# Reading a nanobody interface with a Digenea UPF0506 protein, swap by swap

The target is a UPF0506 domain-containing protein from Digenea, or possibly one domain of it: MQFTQTTSIFTALLMLLVVSNTERCGQLGEKCSRFYKDQLPCCWPNKCQQVDEYTGKCVTCIKTDEFCVDSSECCSKSCHLYLCT

The starting binder is a 117-residue nanobody: QVQLQESGGGLVQPGGSLRLSCAASGSDVKYNIVGWYRQAPGKQREPVAISHVDGVIAYAEPVKGRFTISRDNAQNKVYLQMNSLKPEDTAVYYCWLRQLRPGKSSWGQGTQVTVSS

A model of the two together, with the target as the first chain:
């Protein structure tokens, strides 16, 4: 009886985790990634600012001299040579 | 503190080549964004070539196909190979390094490149 109840709770927790992971986005200041298959995007409208080769941190806008792919990501609204200018 | 020291500048005729070197200390070039900027007289400093940590390399349009940025992680150096030089490439060239942690840029003192007949 205890094992059956424990198994059901565990299964429900796994399903909640799966649903949460597929819809979850990073809040301001949380980890994100934009370069690997296990990406964790930032919640709109936050941007993923690179902090090392593989990971980033969610910010309101990407600082000058940091990696970008689009001008709208930058605090300056300017992206040139994949750098916020 | 990161320190950057450029070398290899000089006077060259149009069509010639130069290779700039940048020796870095205080941080590993492998883990940082690195690049070369230049500033011609009376103009703003502009990026020339940027090498990102994930292997993305970008060149300013006027130098594409003529300039090549590269790294030597073992010697902690960055290079700029400049071929088919033109008078409009005349500028002071600066080595630049961006530490992703703590998010800080560092500059060399610059090396003069003069392309003149």
């Amino acid at each position: 009886m205890q094992f059956t109840q424990t198994t059901s709770i565990f299964t429900a927790l796994l399903m909640l985790l799966v649903v949460s992971n597929t819809e979850r986005c990073g809040q301001l200041g949380e980890k994100c990634s934009r370069f690997y298959k296990d990406q964790l995007p930032c919640c709109w409208p936050n941007k993923c600012q690179q902090v090392d080769e593989y990971t980033g941190k969610c910010v309101t806008c990407i600082k000058t001299d940091e990696f970008c792919v689009d001008s709208s990501e930058c605090c300056s609204k300017s992206c040139h040579l994949y750098l916020c200018t | 503190q990161v320190q950057l020291q450029e070398s290899g500048g000089g006077l060259v005729q149009p069509g010639g080549s130069l290779r700039l070197s940048c020796a870095a200390s205080g941080s590993d070039v492998k883990y940082n964004i690195v690049g070369w900027y230049r500033q011609a007289p009376g103009k703003q400093r502009e990026p020339v070539a940027i090498s990102h940590v994930d292997g993305v390399i970008a060149y300013a349009e006027p130098v594409k196909g003529r300039f090549t940025i590269s790294r030597d992680n073992a010697q902690n150096k960055v290079y700029l190979q400049m071929n088919s030089l033109k008078p409009e490439d005349t500028a002071v060239y600066y080595c630049w390094l961006r530490q992703l942690r703590p998010g800080k840029s560092s500059w060399g003192q610059g090396t003069q490149v003069t392309v003149s007949s």

The binding site lies mostly on target loops. It includes a hydrophobic group (Phe67, Leu81, Tyr82 and Leu83), acidic residues (Asp52, Glu53, Asp65 and Glu66) and the lysines Lys57 and Lys63. The nanobody approaches mainly through its CDR2 and CDR3 loops. Numbering runs sequentially along each chain, without an antibody scheme.

All structures and outcomes here are computed, so every statement about binding is a prediction rather than a measurement. Each variant is built on and compared with the parent, the best design so far.

## I33T + G103E

The binder's Ile33, in CDR1, rests against target Leu83, while its Gly103, in CDR3, only grazes target Glu66. Swapping both is predicted to boost binding, and this variant becomes the parent.

Thr33 has no lasting contact. Glu103 forms salt bridges with target Lys57 and Lys63 and a hydrogen bond with Gln49, though it also lies near the like-charged Glu66. Pairing with the lysines probably drives the gain, but the swaps are not separated here.

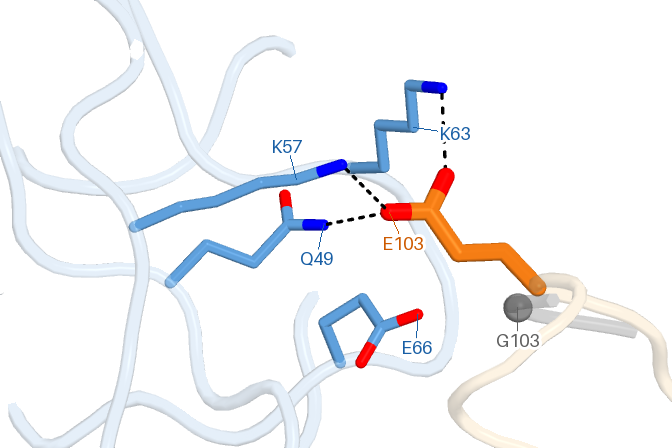
G103E beside target Gln49, Lys57, Lys63 and Glu66, with the old side chain gray, the new one orange and target residues blue. Dashes in these pictures mark polar contacts in a single prediction; the description keeps to bonds found in a majority of the models.

## I50M + S105N

In the binder's CDR2, Ile50 packs against target Leu81 and Leu83, and in CDR3, Ser105 hydrogen-bonds to target Asp65. This pair is predicted to weaken binding sharply, so the parent stays.

No reliable bound arrangement emerges, leaving no new contacts to read. Flexible methionine may suit the leucines less well than branched isoleucine, but either swap could be responsible.

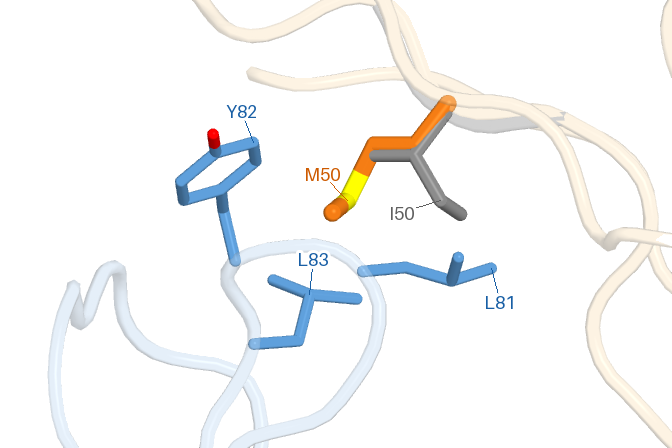
I50M laid onto the parent's pose, near target Leu81, Tyr82 and Leu83.

## D54N

The binder's Asp54, in CDR2, just brushes target Phe35, Gln50, Glu53 and Phe67. Changing it to asparagine is predicted to stabilize the complex greatly, and the swap is carried forward.

Asn54 settles against target Phe67, although binder Arg98 loses a salt bridge with target Asp65. Asparagine keeps aspartate's size without its charge, which likely helps beside an aromatic ring and the target's acidic Glu53.

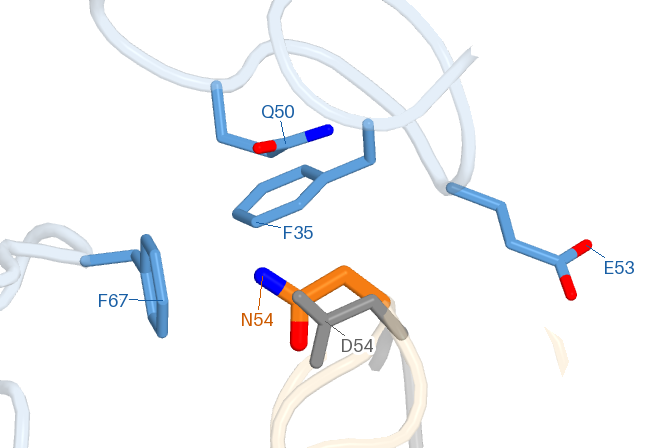
D54N among target Phe35, Gln50, Glu53 and Phe67.

## N54L + S105N

Binder Asn54 now leans on target Phe67, and binder Ser105 still bonds to target Asp65. The variant underperforms in silico and is set aside.

Leu54 reaches target Phe35, Gln50, Glu53 and Phe67, and Asn105 keeps the hydrogen bond, but binder Arg101 loses its salt bridge with target Asp52. That loss, or a greasy side chain against polar neighbors, may outweigh the extra packing.

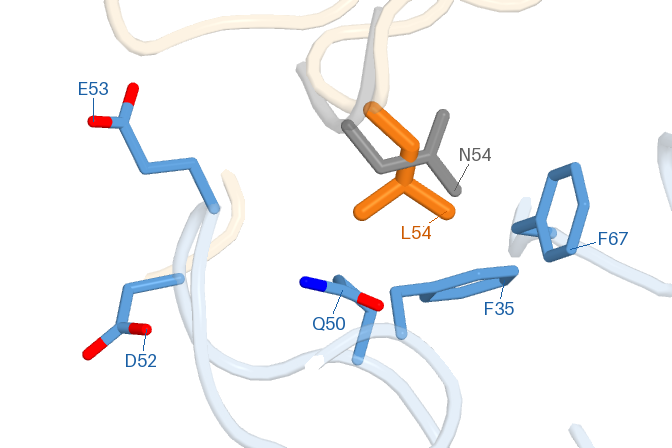
N54L with target Phe35, Gln50, Asp52, Glu53 and Phe67.

## K30R

Lys30, in the binder's CDR1, makes no persistent contact with the target. Arginine here is predicted to be tolerated, with no real gain, and the parent is kept. Arg30 also stays out of contact, as might be expected for a conservative swap outside the interface.

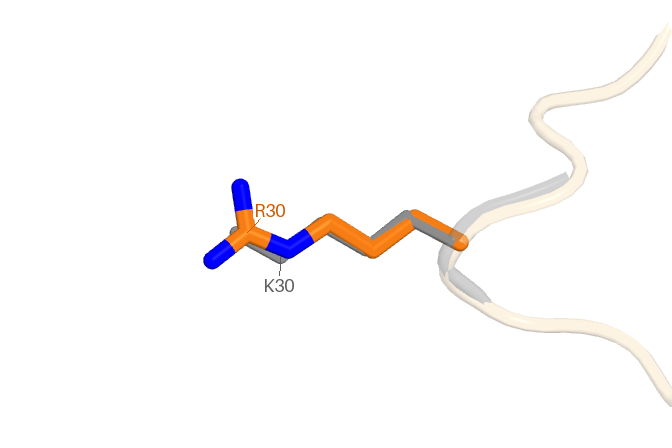
K30R, with no target residue close enough to draw.

## R98S + S105L

The binder's Arg98, in CDR3, lies against target Asp65 and forms a salt bridge with Glu66, while binder Ser105 bonds to the same aspartate. Replacing both is predicted to be severely damaging, and neither swap is kept.

The model finds no dependable pose. Serine cannot supply arginine's charge and leucine's side chain cannot hydrogen-bond, so this acidic patch presumably loses polar partners it needs.

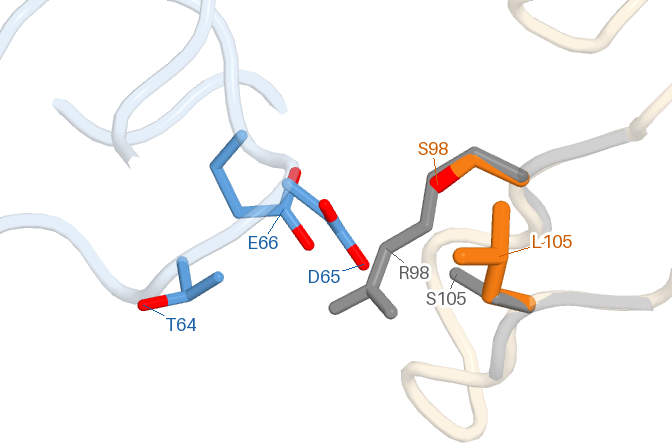
R98S + S105L laid onto the parent's pose, near target Thr64, Asp65 and Glu66.

## T33I + V53I

Binder Thr33 has no regular contact, and binder Val53, in CDR2, touches target Glu53. With isoleucine at both positions, predicted binding is essentially unchanged, so the parent stands.

Ile33 regains target Leu83, and Ile53 spreads across target Gln50, Asp52 and Glu53. Binder His52 adds a hydrogen bond to the backbone of target Tyr82, and binder Leu100 meets target Gln50. The contacts do not explain why these additions bring no benefit.

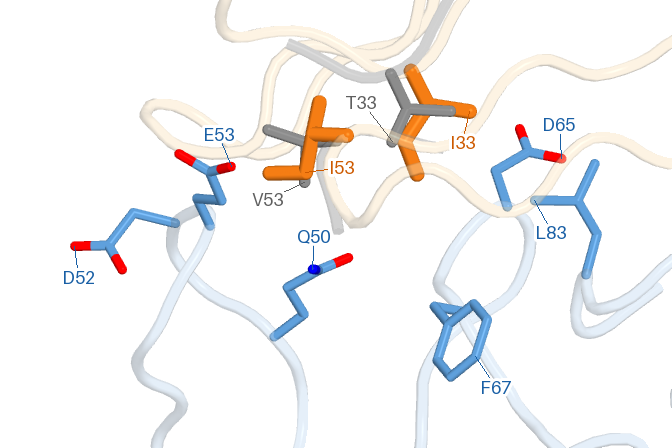
T33I + V53I with target Gln50, Asp52, Glu53, Asp65, Phe67 and Leu83.

## N54L + R101V

Binder Asn54 sits against target Phe67. The binder's Arg101, in CDR3, touches target Val51 and pairs with Asp52. These swaps are predicted to diminish binding and are dropped.

Leu54 again packs more widely, and Val101 still meets target Val51, but valine cannot form the salt bridge. Both Leu54 variants lack that bridge, so its loss and the leucine itself remain competing explanations.

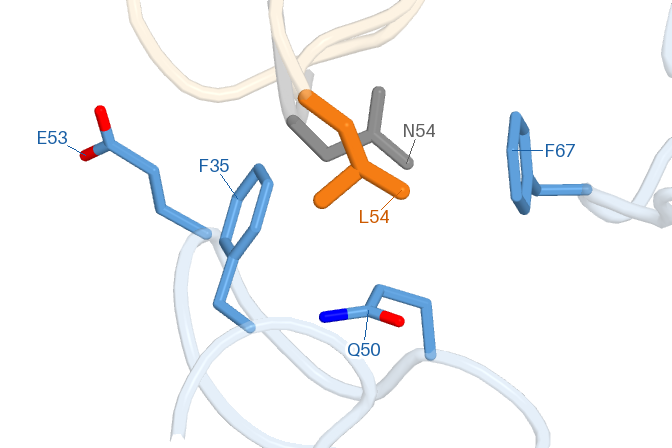
N54L near target Phe35, Gln50, Glu53 and Phe67.

## V53I + E103G

Binder Val53 contacts target Glu53, while binder Glu103 engages target Gln49, Lys57 and Lys63, with Glu66 nearby. This combination is predicted to destabilize the complex, and the parent remains.

Ile53 covers target Asp52 and Glu53, binder Arg98 recovers its bridge to target Asp65, and binder Leu100 reaches target Gln50. Gly103, however, gives up the hydrogen bond and both lysine bridges. Since V53I did no apparent harm alongside T33I, the missing glutamate is the likelier cause.

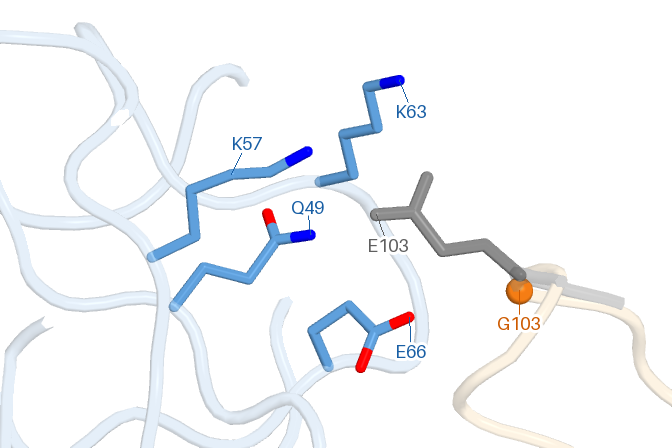
E103G with target Gln49, Lys57, Lys63 and Glu66.

## H52F + N54F

The binder's His52, in CDR2, nestles against target Phe67, Tyr82 and Leu83 and hydrogen-bonds to the backbone of Leu81. Binder Asn54 also touches target Phe67. Two phenylalanines are predicted to weaken binding, so they are not adopted.

Phe52 keeps the packing but loses the hydrogen bond, and Phe54 touches target Phe35, Gln50, Glu53 and Phe67. Binder Val53 gains target Asp52, but binder Val56 and Ala58 come away from the hydrophobic patch. The larger rings may be crowding CDR2 out of position.

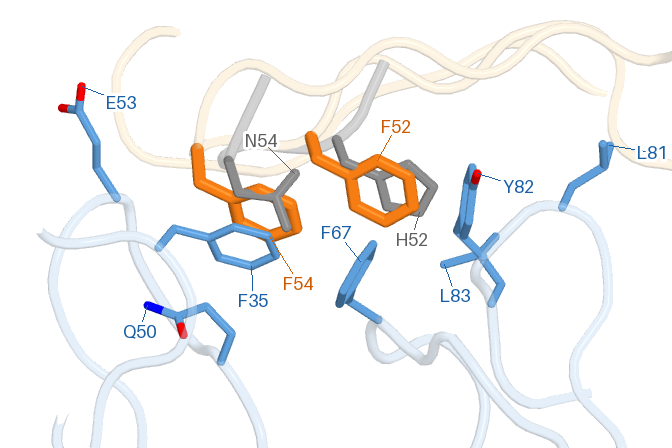
H52F + N54F with target Phe35, Gln50, Glu53, Phe67, Leu81, Tyr82 and Leu83.

## V53E + V56P

Within the binder's CDR2, Val53 rests on target Glu53, and Val56 on target Phe67 and Tyr82. The variant underperforms badly in silico and is discarded.

The binder's new glutamate faces the target's own Glu53, which probably causes repulsion. Pro56 keeps both aromatic contacts, though it may strain the backbone. Binder Asn54 shifts from target Phe67 to Glu53, and binder Arg101 leaves target Val51. A regained bridge from binder Arg98 to target Asp65 apparently cannot compensate.

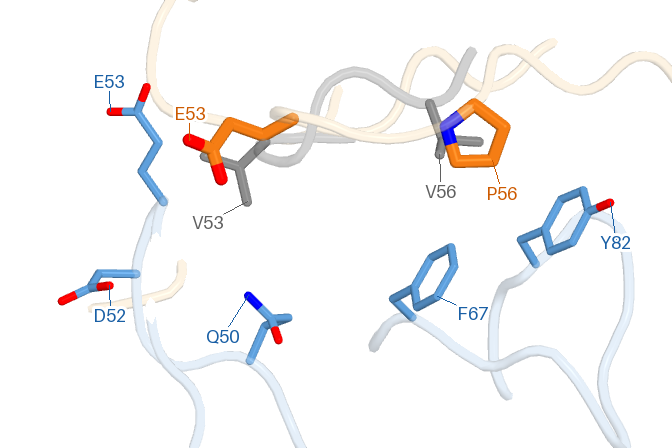
V53E + V56P with target Gln50, Asp52, Glu53, Phe67 and Tyr82.

## V53I + P102L

Binder Val53 touches target Glu53, whereas the binder's Pro102, in CDR3, has no consistent contact. Together the swaps are predicted to be advantageous, and this variant becomes the parent.

Ile53 packs against target Asp52 and Glu53, while Leu102 stays clear of the target. Binder Arg98 bridges to target Asp65, binder Leu100 meets target Gln50, and binder Glu103 no longer sits close to target Glu66. Removing proline may let CDR3 settle more comfortably, but neither swap is tested alone.

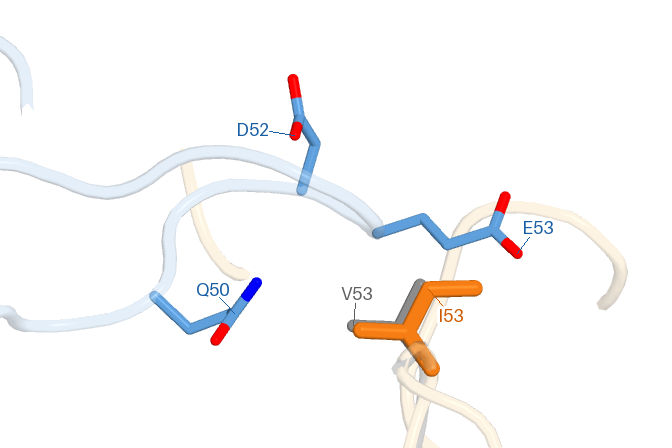
V53I beside target Gln50, Asp52 and Glu53.

## I53N + N54D

In this parent, binder Ile53 lies on target Asp52 and Glu53, and binder Asn54 on target Phe35 and Phe67. Changing both is predicted to diminish binding greatly, so the parent is retained.

Both new side chains only skim the target. Lost packing and a restored negative charge at position 54 likely contribute, consistent with the earlier D54N result.

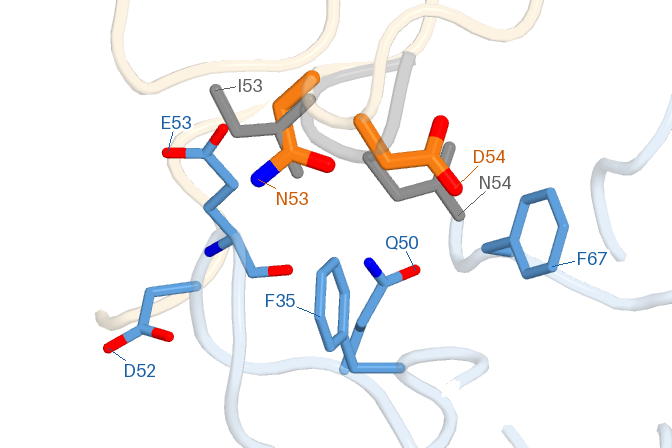
I53N + N54D among target Phe35, Gln50, Asp52, Glu53 and Phe67.

## K104T

The binder's Lys104, in CDR3, has no stable target contact. Threonine is predicted to be neutral, and the parent stays. Thr104 finds no partner either, suggesting that this side chain matters little despite its engaged neighbors.

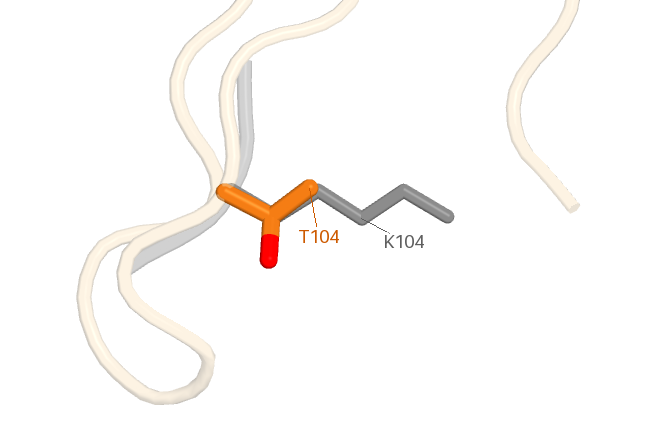
K104T, with no target residue within drawing range.

## K30R + K104T

Neither binder Lys30 nor Lys104 holds onto the target. Combining their swaps leaves predicted binding about level, and the parent is unchanged. Both replacements remain out of contact, matching their separate results.

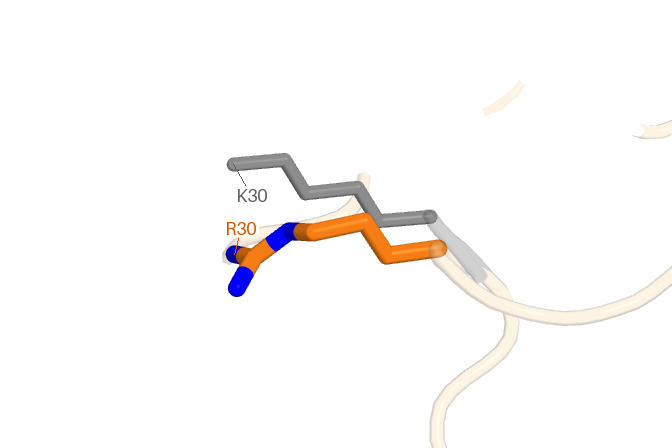
K30R, with no target residue near enough to show.

## D28T + K30R

Asp28 and Lys30, both in the binder's CDR1, lack steady target contacts. The pair is predicted to be tolerated without improvement and is not carried forward.

Thr28 stays unengaged, but Arg30 now forms a salt bridge with target Glu53. Meanwhile, binder Leu100 loses target Gln50 and binder Arg101 loses target Val51, which may cancel the gain.

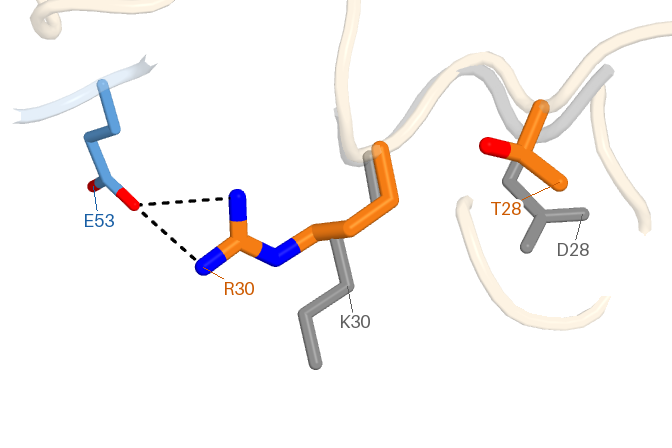
D28T + K30R with target Glu53.

## The resulting design

The best design overall carries I33T + V53I + D54N + P102L + G103E: QVQLQESGGGLVQPGGSLRLSCAASGSDVKYNTVGWYRQAPGKQREPVAISHINGVIAYAEPVKGRFTISRDNAQNKVYLQMNSLKPEDTAVYYCWLRQLRLEKSSWGQGTQVTVSS

It far outperforms the starting nanobody in silico, and its interface is modeled with confidence.

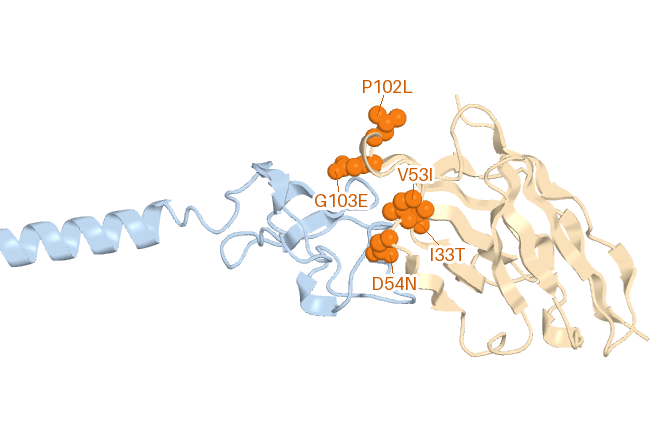
The final complex, with the target pale blue, the binder pale orange and side chains that differ from the start as orange spheres.

## What this target wants

The predictions favor compact packing over the target's Phe67, Leu81, Tyr82 and Leu83. The binder supplies it through Pro47, Ile50, Val56, Ala58 and Trp96, along with His52, which also hydrogen-bonds to the target backbone. Next door, they favor a branched hydrophobic residue at binder position 53 and a small neutral amide at 54, the only swap to show a predicted gain on its own.

In CDR3, they favor complementary polar chemistry. Binder Arg98 pairs with target Asp65 and Glu66, binder Arg101 with target Asp52, and binder Glu103 with target Lys57 and Lys63. Binder Ser105 adds a hydrogen bond to target Asp65, and binder Leu100 packs against target Gln50 and Val51.

The predictions argue against acidic side chains at binder positions 53 and 54, bulky hydrophobic ones at 54, and removing the CDR3 salt bridges or the His52 hydrogen bond, though most of this evidence comes from paired swaps. Binder positions 28, 30 and 104 appear to accept the changes tried, and extra contacts alone do not reliably improve predicted binding.